An arginine on a β-strand supplied the one positive charge of the binding site on the DUF2188 domain-containing protein from Luteimonas. The rest of the site combined nonpolar and aromatic strand residues with a helix rich in acidic side chains. All structures and binding effects described here were inferred by computation, not observed in experiments.

Target sequence: MERTLIAVEPDNPGWQVRIDNYQVARNVERSVAIECATEMARDCHASIGVPTGVRVRMRCGDNVLVGACG

Starting nanobody: EVQLVESGGGLVQPGGSLRLSCAASGFTLRFFFMSWVRQAPGKGLEWIGRIEVNGDTNYNPSLKSLVTISRDNSKNTLYLQMNSLRAEDTATYYCAKHAPGHFYAPDDLDALDYWGQGTTVTVSS

Numbering is sequential along each chain and follows no antibody scheme. At the start, the binder's CDR1 laid Phe31 and Phe32 along the target helix, while CDR2 met that arginine, target Arg26, with Glu52, Asn54 and Asp56. In CDR3, Lys97 paired with target Asp43, Pro100 rested on the helix, and Phe103 and Tyr104 reached the strand. Each candidate was built on the incumbent, the best design up to that point.

The F31V+F32H+V53L+Y104W candidate was predicted to be a weaker binder than the starting design. Binder Phe31 and Phe32 had covered the helix from target Glu35 to Asp43, and binder Val53 had sat against target Ala25 and Cys36. No reliable pose emerged, so the cost of trading the phenyl rings for a short valine and a more polar histidine remained an inference.

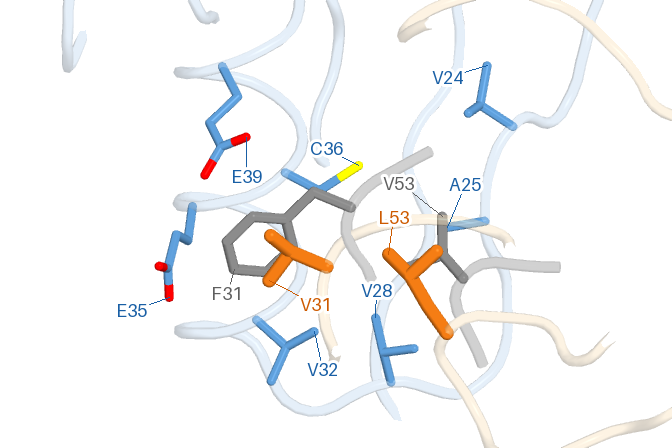
F31V and V53L, with old side chains in gray, new ones in orange, and target residues including Ala25, Glu35, Cys36 and Glu39 in blue. The close-ups each come from a single predicted structure, whose polar contacts are dashed; a bond that most other predictions lack is treated as absent in the text.

F27D+F31M+N54D+Y104N likely made the binder far looser than the incumbent. Binder Asn54 and Tyr104 had hydrogen-bonded to the target backbone at Arg26 and Gln23, respectively. The candidate could not be placed with confidence, but it gave up the binder's Phe31 ring and put an acid at position 27, where target Glu39 might have repelled it.

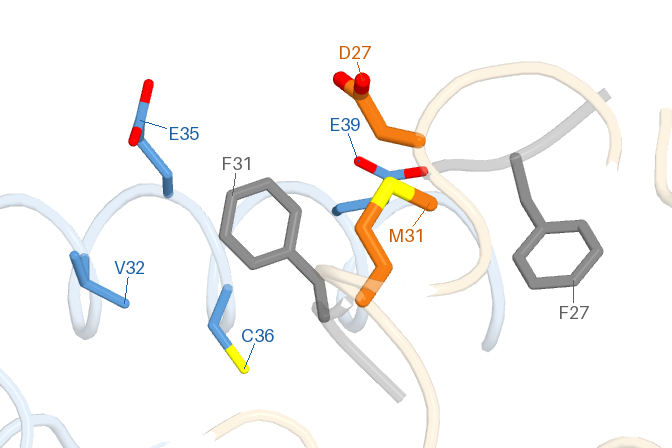
F31M and F27D laid onto the earlier design's pose, near target Glu35, Cys36 and Glu39.

With F32N+E52H+K97N+Y104N, affinity was expected to fall sharply. Binder Glu52 and Lys97 had formed salt bridges with target Arg26 and Asp43, and binder Phe32 and Tyr104 had covered target Met40 and Tyr22. Removing charges and rings from both halves of the interface plausibly explained why no convincing complex was found.

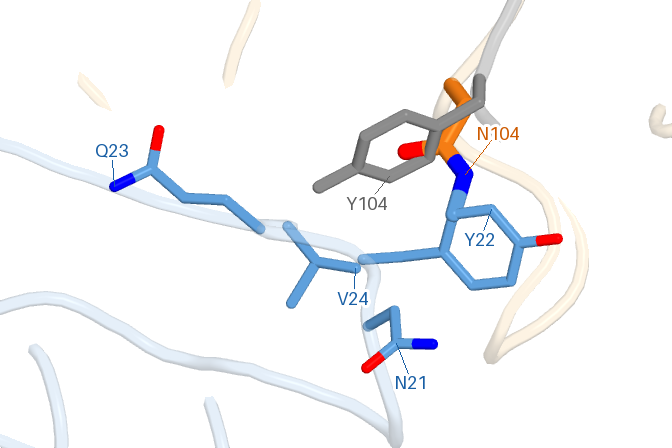
Y104N beside target Tyr22, Gln23 and Val24.

Engineered into the incumbent, T28A+N54Y+G101R+F103Y loosened predicted binding. Alanine lacked the hydroxyl that binder Thr28 had offered target Glu39. Tyrosine at 54 and arginine at 101 added bulk near the target strand and may have crowded it, although the new pose was too uncertain to show this.

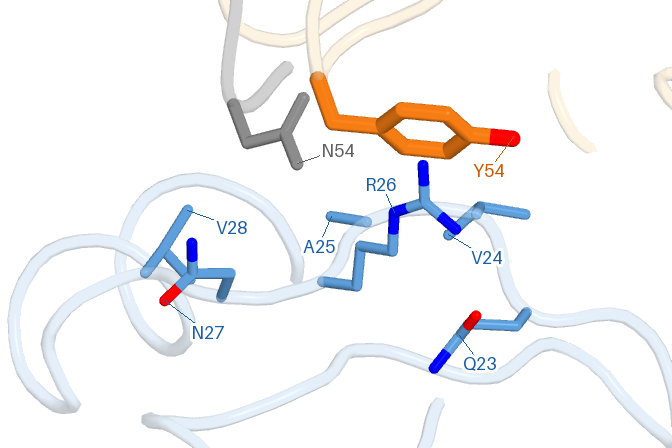
N54Y beside target Ala25, Arg26 and Asn27.

Versus the starting design, V53I+N54Q+A99I+H102G was predicted to be the stronger binder, and it became the incumbent. Binder Ile99 reached target Ile48, a nonpolar pairing that alanine had not made. Binder Gln54 kept the hydrogen bond to the backbone of target Arg26, position 53 shifted from target Ala25 and Cys36 to Val24, and binder Gly102 only grazed the strand.

Elsewhere, binder Asp113 gained a hydrogen bond to target Ser47, while both salt bridges to target Arg26 were lost and binder Phe33 eased off target Val24. The added nonpolar contact may have outweighed those losses, but no single replacement could be credited.

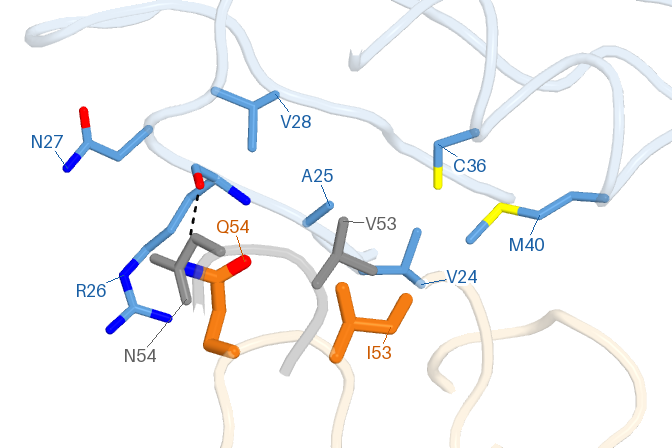
V53I and N54Q with target Val24, Ala25, Arg26 and Cys36.

F31N+F33M+I53F+Q54E was predicted to leave the binder much looser than the new incumbent. Binder Phe31 had spanned target Val32, Glu35, Cys36 and Glu39, a broad surface for a small, polar asparagine to cover. Glutamate at 54 also lacked the amide with which glutamine could donate a hydrogen bond. Without a dependable pose, both explanations stayed tentative.

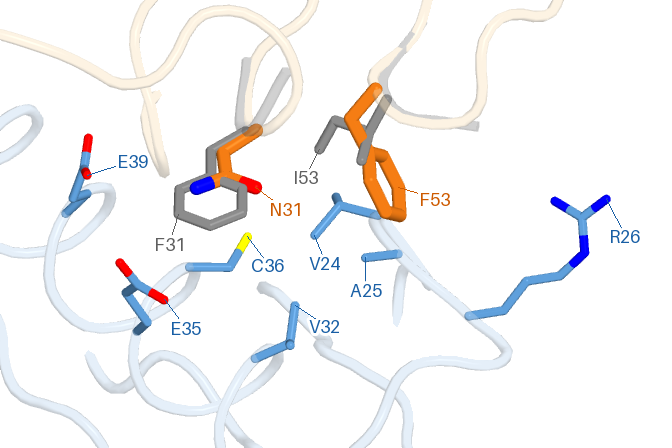
F31N and I53F laid onto the earlier design's pose, with target Val24, Glu35, Cys36 and Glu39.

After F27W+I53W+I99V, computed affinity dropped steeply. Binder Ile53 had nestled against target Val24, where tryptophan may have been too large, and valine shortened the side chain that had reached target Ile48. The modelling gave no trustworthy arrangement against which to check either idea.

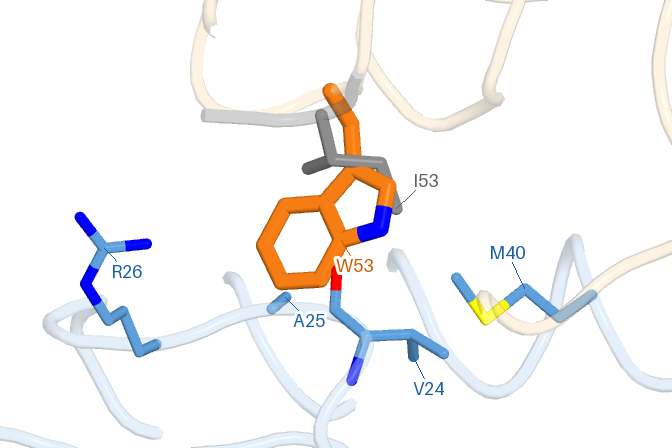
I53W laid onto the earlier design's pose, near target Val24, Ala25, Arg26 and Met40.

Introducing F27Y+I99Y+G102V+Y114F greatly weakened modelled binding. A long phenol replaced binder Ile99 beside target Ile48, and a branched valine replaced binder Gly102 close to target Tyr22 and Val24. Crowding or a stiffer CDR3 could have been responsible, but the candidate's position on the target was unresolved.

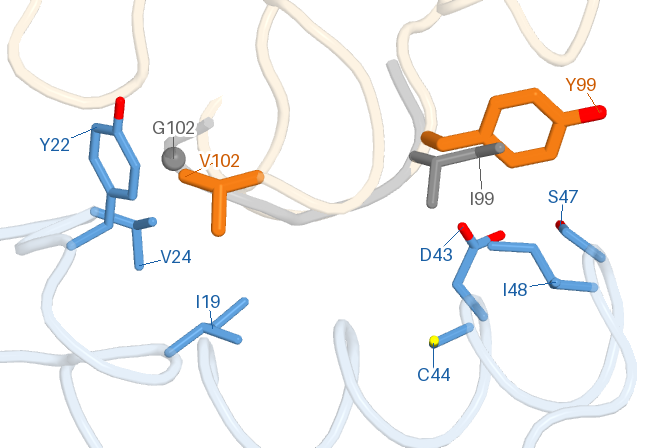
G102V and I99Y with target Tyr22, Val24, Ser47 and Ile48.

The F103Y+Y104D+L112M candidate was predicted to bind about as well as the incumbent, which stayed in place. Binder Tyr103 settled against target Ile19, Tyr22 and Val24, whereas phenylalanine had made only glancing contact. Binder Asp104 hydrogen-bonded to target Tyr22, binder Phe33 regained target Val24, and position 112 remained uninvolved. The contacts did not explain why these gains brought no clear benefit.

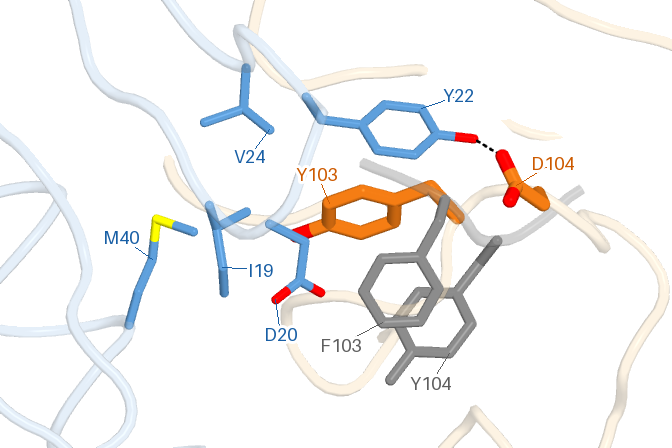
F103Y and Y104D near target Ile19, Tyr22 and Val24.

L29F+F103Y+A105D+D113S made the binder tighter in the prediction, and all four replacements were carried forward. Binder Asp113 had hydrogen-bonded to target Ser47 but lay near the like charge of target Asp43. Serine gave up that bond and presumably relieved the repulsion. The other three new side chains had no lasting target contact, though they could have reshaped the loops.

Farther away, binder Arg30 formed a salt bridge with target Glu35, Phe33 returned to target Val24, and Gln54 added a hydrogen bond to target Arg26. Binder Thr28 and Phe32 lost some contact with target Glu39.

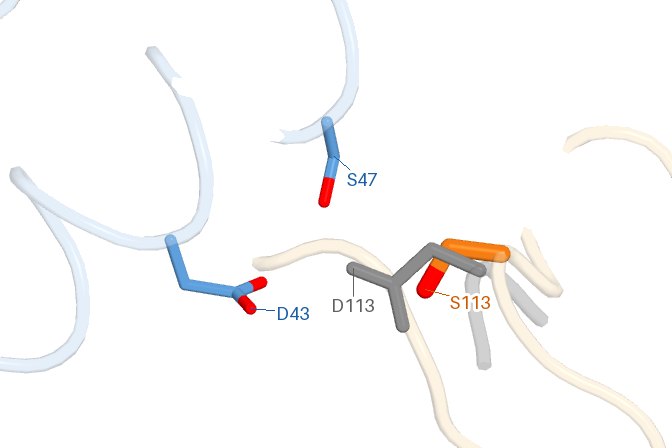
D113S beside target Asp43 and Ser47.

With Q54N+I99A+G102S, predicted affinity decreased greatly. The shorter binder Asn54 still reached the backbone of target Arg26 but lost the hydrogen bond to its side chain. Binder Ala99 no longer reached target Ile48, and Ser102 held no steady contact. The result suggested that side-chain length mattered at 54 or 99, without ruling out a need for glycine at 102.

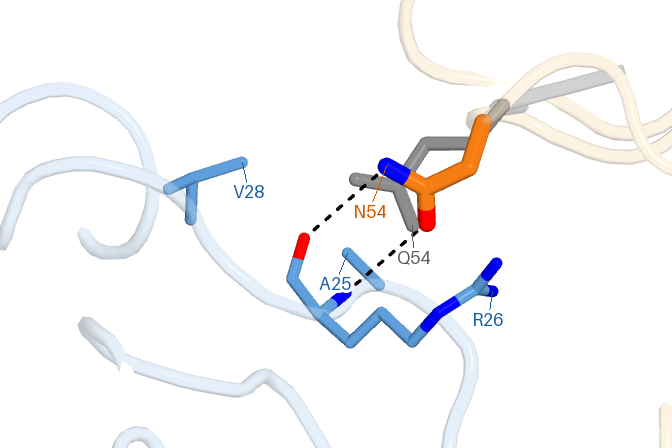
Q54N beside target Ala25, Arg26 and Val28.

Built into the incumbent, F32L+F33R+I53L loosened computed binding by a wide margin. Binder Leu32 merely brushed target Met40 and Asp43, and Arg33 only skimmed target Val24, surfaces that the phenylalanines had covered. Binder Leu53 gained contact with target Val24 and Ala25, while Gln54 lost a hydrogen bond to target Arg26. Closer packing at 53 apparently could not make up for the losses.

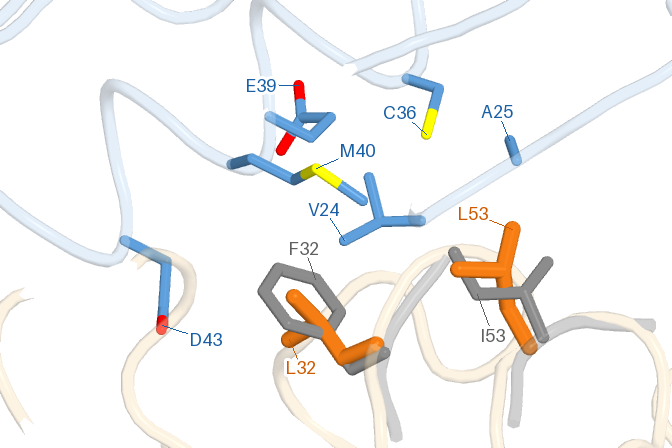
I53L and F32L with target Val24, Ala25, Met40 and Asp43.

Against the incumbent, I53S+Q54E+D56K+P100K was expected to be a far weaker binder. In the incumbent, binder Asp56 again paired with target Arg26, so lysine there threatened to turn attraction into repulsion. Lysine at 100 replaced a compact, rigid proline lying on target Met40 and Asp43. No credible pose was available to confirm either effect.

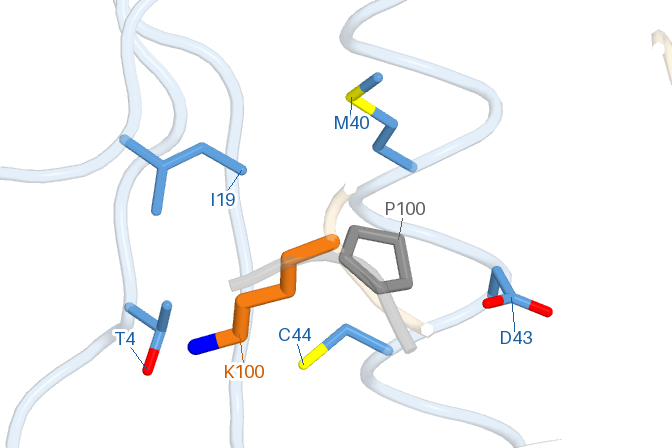
P100K near target Ile19, Met40, Asp43 and Cys44.

F33Y+K97H+P100E+G101Q likely produced a much looser binder, according to the modelling. Histidine, shorter and mostly neutral, was a poor substitute for binder Lys97 in the salt bridge with target Asp43, and binder Glu100 put a negative charge where proline had touched that same acid. The binding geometry was uncertain, leaving charge mismatch a plausible but untested cause.

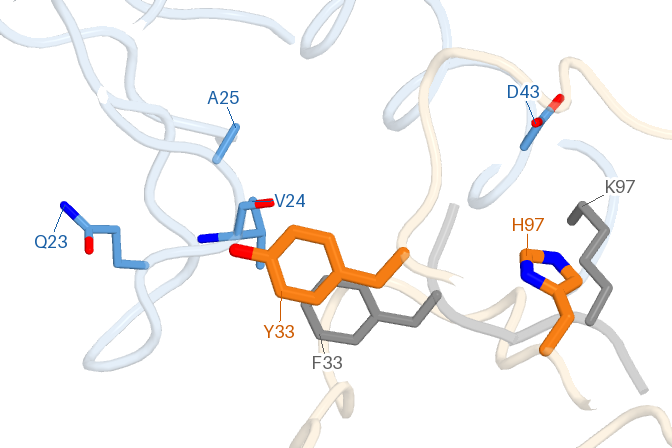
F33Y and K97H with target Val24 and Asp43.

In the case of I53V+Q54N+G102S+S113D, affinity was predicted to fall a long way. Binder Val53 sat on target Val24, but Asn54 lost hold of target Arg26, and the bridge from binder Arg30 to target Glu35 disappeared. Binder Asp113 recovered its bond to target Ser47 along with its unfavorable proximity to target Asp43. Extra helix contacts from binder Phe32 and Ile99 evidently did not compensate.

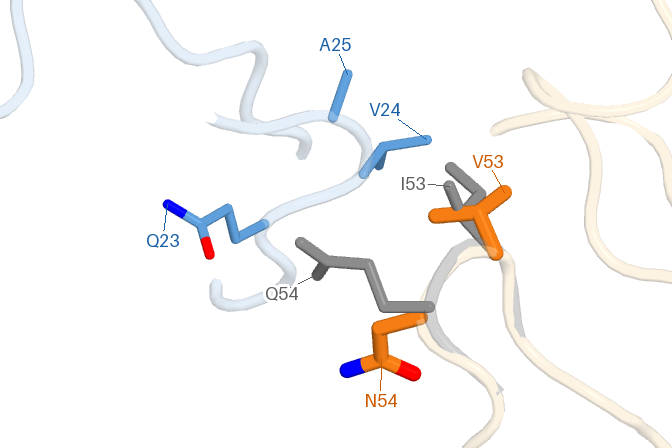
Q54N and I53V near target Gln23, Val24 and Ala25, with the old binder laid onto the new pose.

Adding R30Q+F31I+F33L+G102F to the incumbent severely weakened predicted binding. Glutamine removed the charge that binder Arg30 had presented to target Glu35, and aliphatic side chains replaced flat rings on both the helix and the strand. Phenylalanine at 102 may also have been hard for the loop to accommodate, though no well-defined complex emerged.

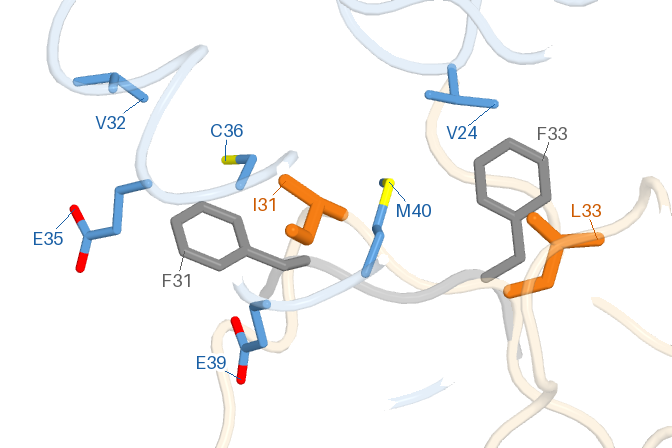
F31I and F33L with target Val24, Glu35, Cys36 and Glu39.

Compared with the incumbent, Y104G+D110N+L112M was computed to be the stronger binder and took its place. Binder Tyr104 had leaned on target Tyr22, which glycine hardly touched, and positions 110 and 112 had no steady contact before or after. The gains lay elsewhere: binder Arg50 hydrogen-bonded to target Tyr22, Phe32 regained target Glu39, and Gln54 met target Ala25. Removing the ring may have let its neighbors settle closer, but that replacement was not tested alone.

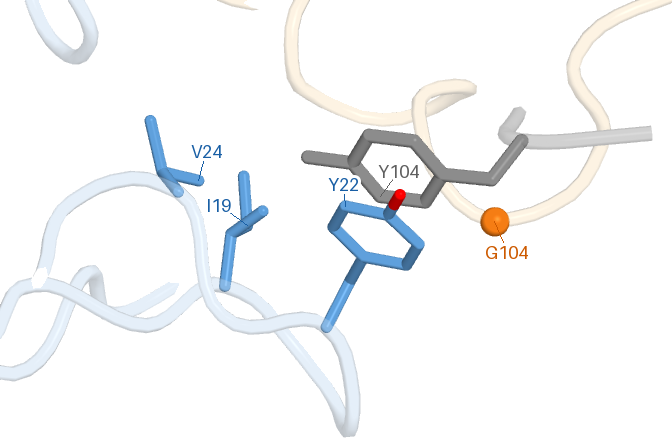
Y104G near target Ile19, Tyr22 and Val24.

F31T+F33L+Y103I+S113H was expected to make the binder far looser than that incumbent. Binder Phe33 and Tyr103 had shared target Tyr22 and Val24, while binder Phe31 lay on the helix. Replacing three rings with smaller side chains probably stripped away too much contact surface, although the candidate could not be reliably positioned.

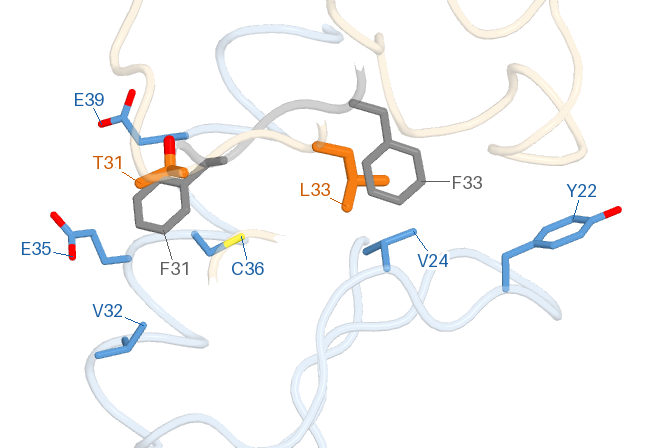
F31T and F33L with target Tyr22, Val24, Cys36 and Glu39.

The best design overall carried L29F+V53I+N54Q+A99I+H102G+F103Y+Y104G+A105D+D110N+L112M+D113S. It was predicted to bind far better than the starting nanobody, with moderate confidence in the modelled interface.

Final sequence: EVQLVESGGGLVQPGGSLRLSCAASGFTFRFFFMSWVRQAPGKGLEWIGRIEIQGDTNYNPSLKSLVTISRDNSKNTLYLQMNSLRAEDTATYYCAKHIPGGYGDPDDLNAMSYWGQGTTVTVSS

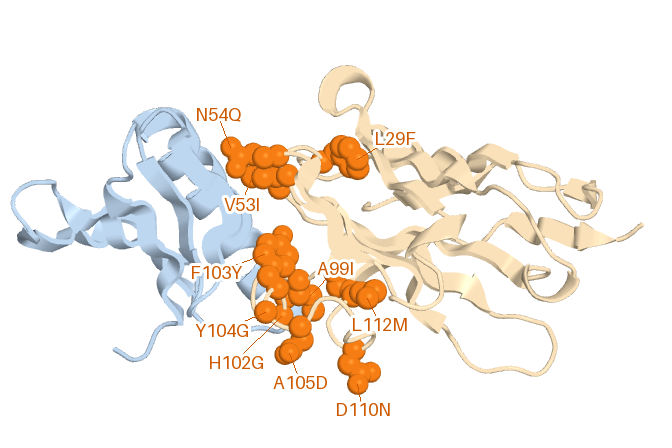
The whole final complex, with the target in pale blue, the binder in pale orange, and side chains that differ from the start as orange spheres.

Along the target helix, the predictions favored aromatic packing flanked by positive charges. Binder Phe31 and Phe32 covered the surface around target Cys36, Glu39 and Met40, while binder Arg30 and Lys97 paired with target Glu35 and Asp43. Binder Pro100 and Ile99 extended the nonpolar contact to target Cys44 and Ile48.

On the strand, they favored binder Phe33 and Tyr103 over target Tyr22 and Val24, with a medium-sized, branched Ile53 against target Val24 and Ala25. Target Arg26 was best served by the long amide of binder Gln54 and the acid of Asp56, and target Tyr22 took hydrogen bonds from binder Arg50 and Glu52. Glycine at binder positions 102 and 104 and a neutral serine at 113 accompanied predicted gains.

The predictions disfavored every candidate that replaced binder Phe31, Phe32, Phe33, Lys97 or Pro100. They also argued against aromatic bulk at 53, an acid at 54, a shorter or aromatic side chain at 99, and negative charge near target Asp43. Because replacements always came in groups, these preferences were better supported as a pattern than at any single position.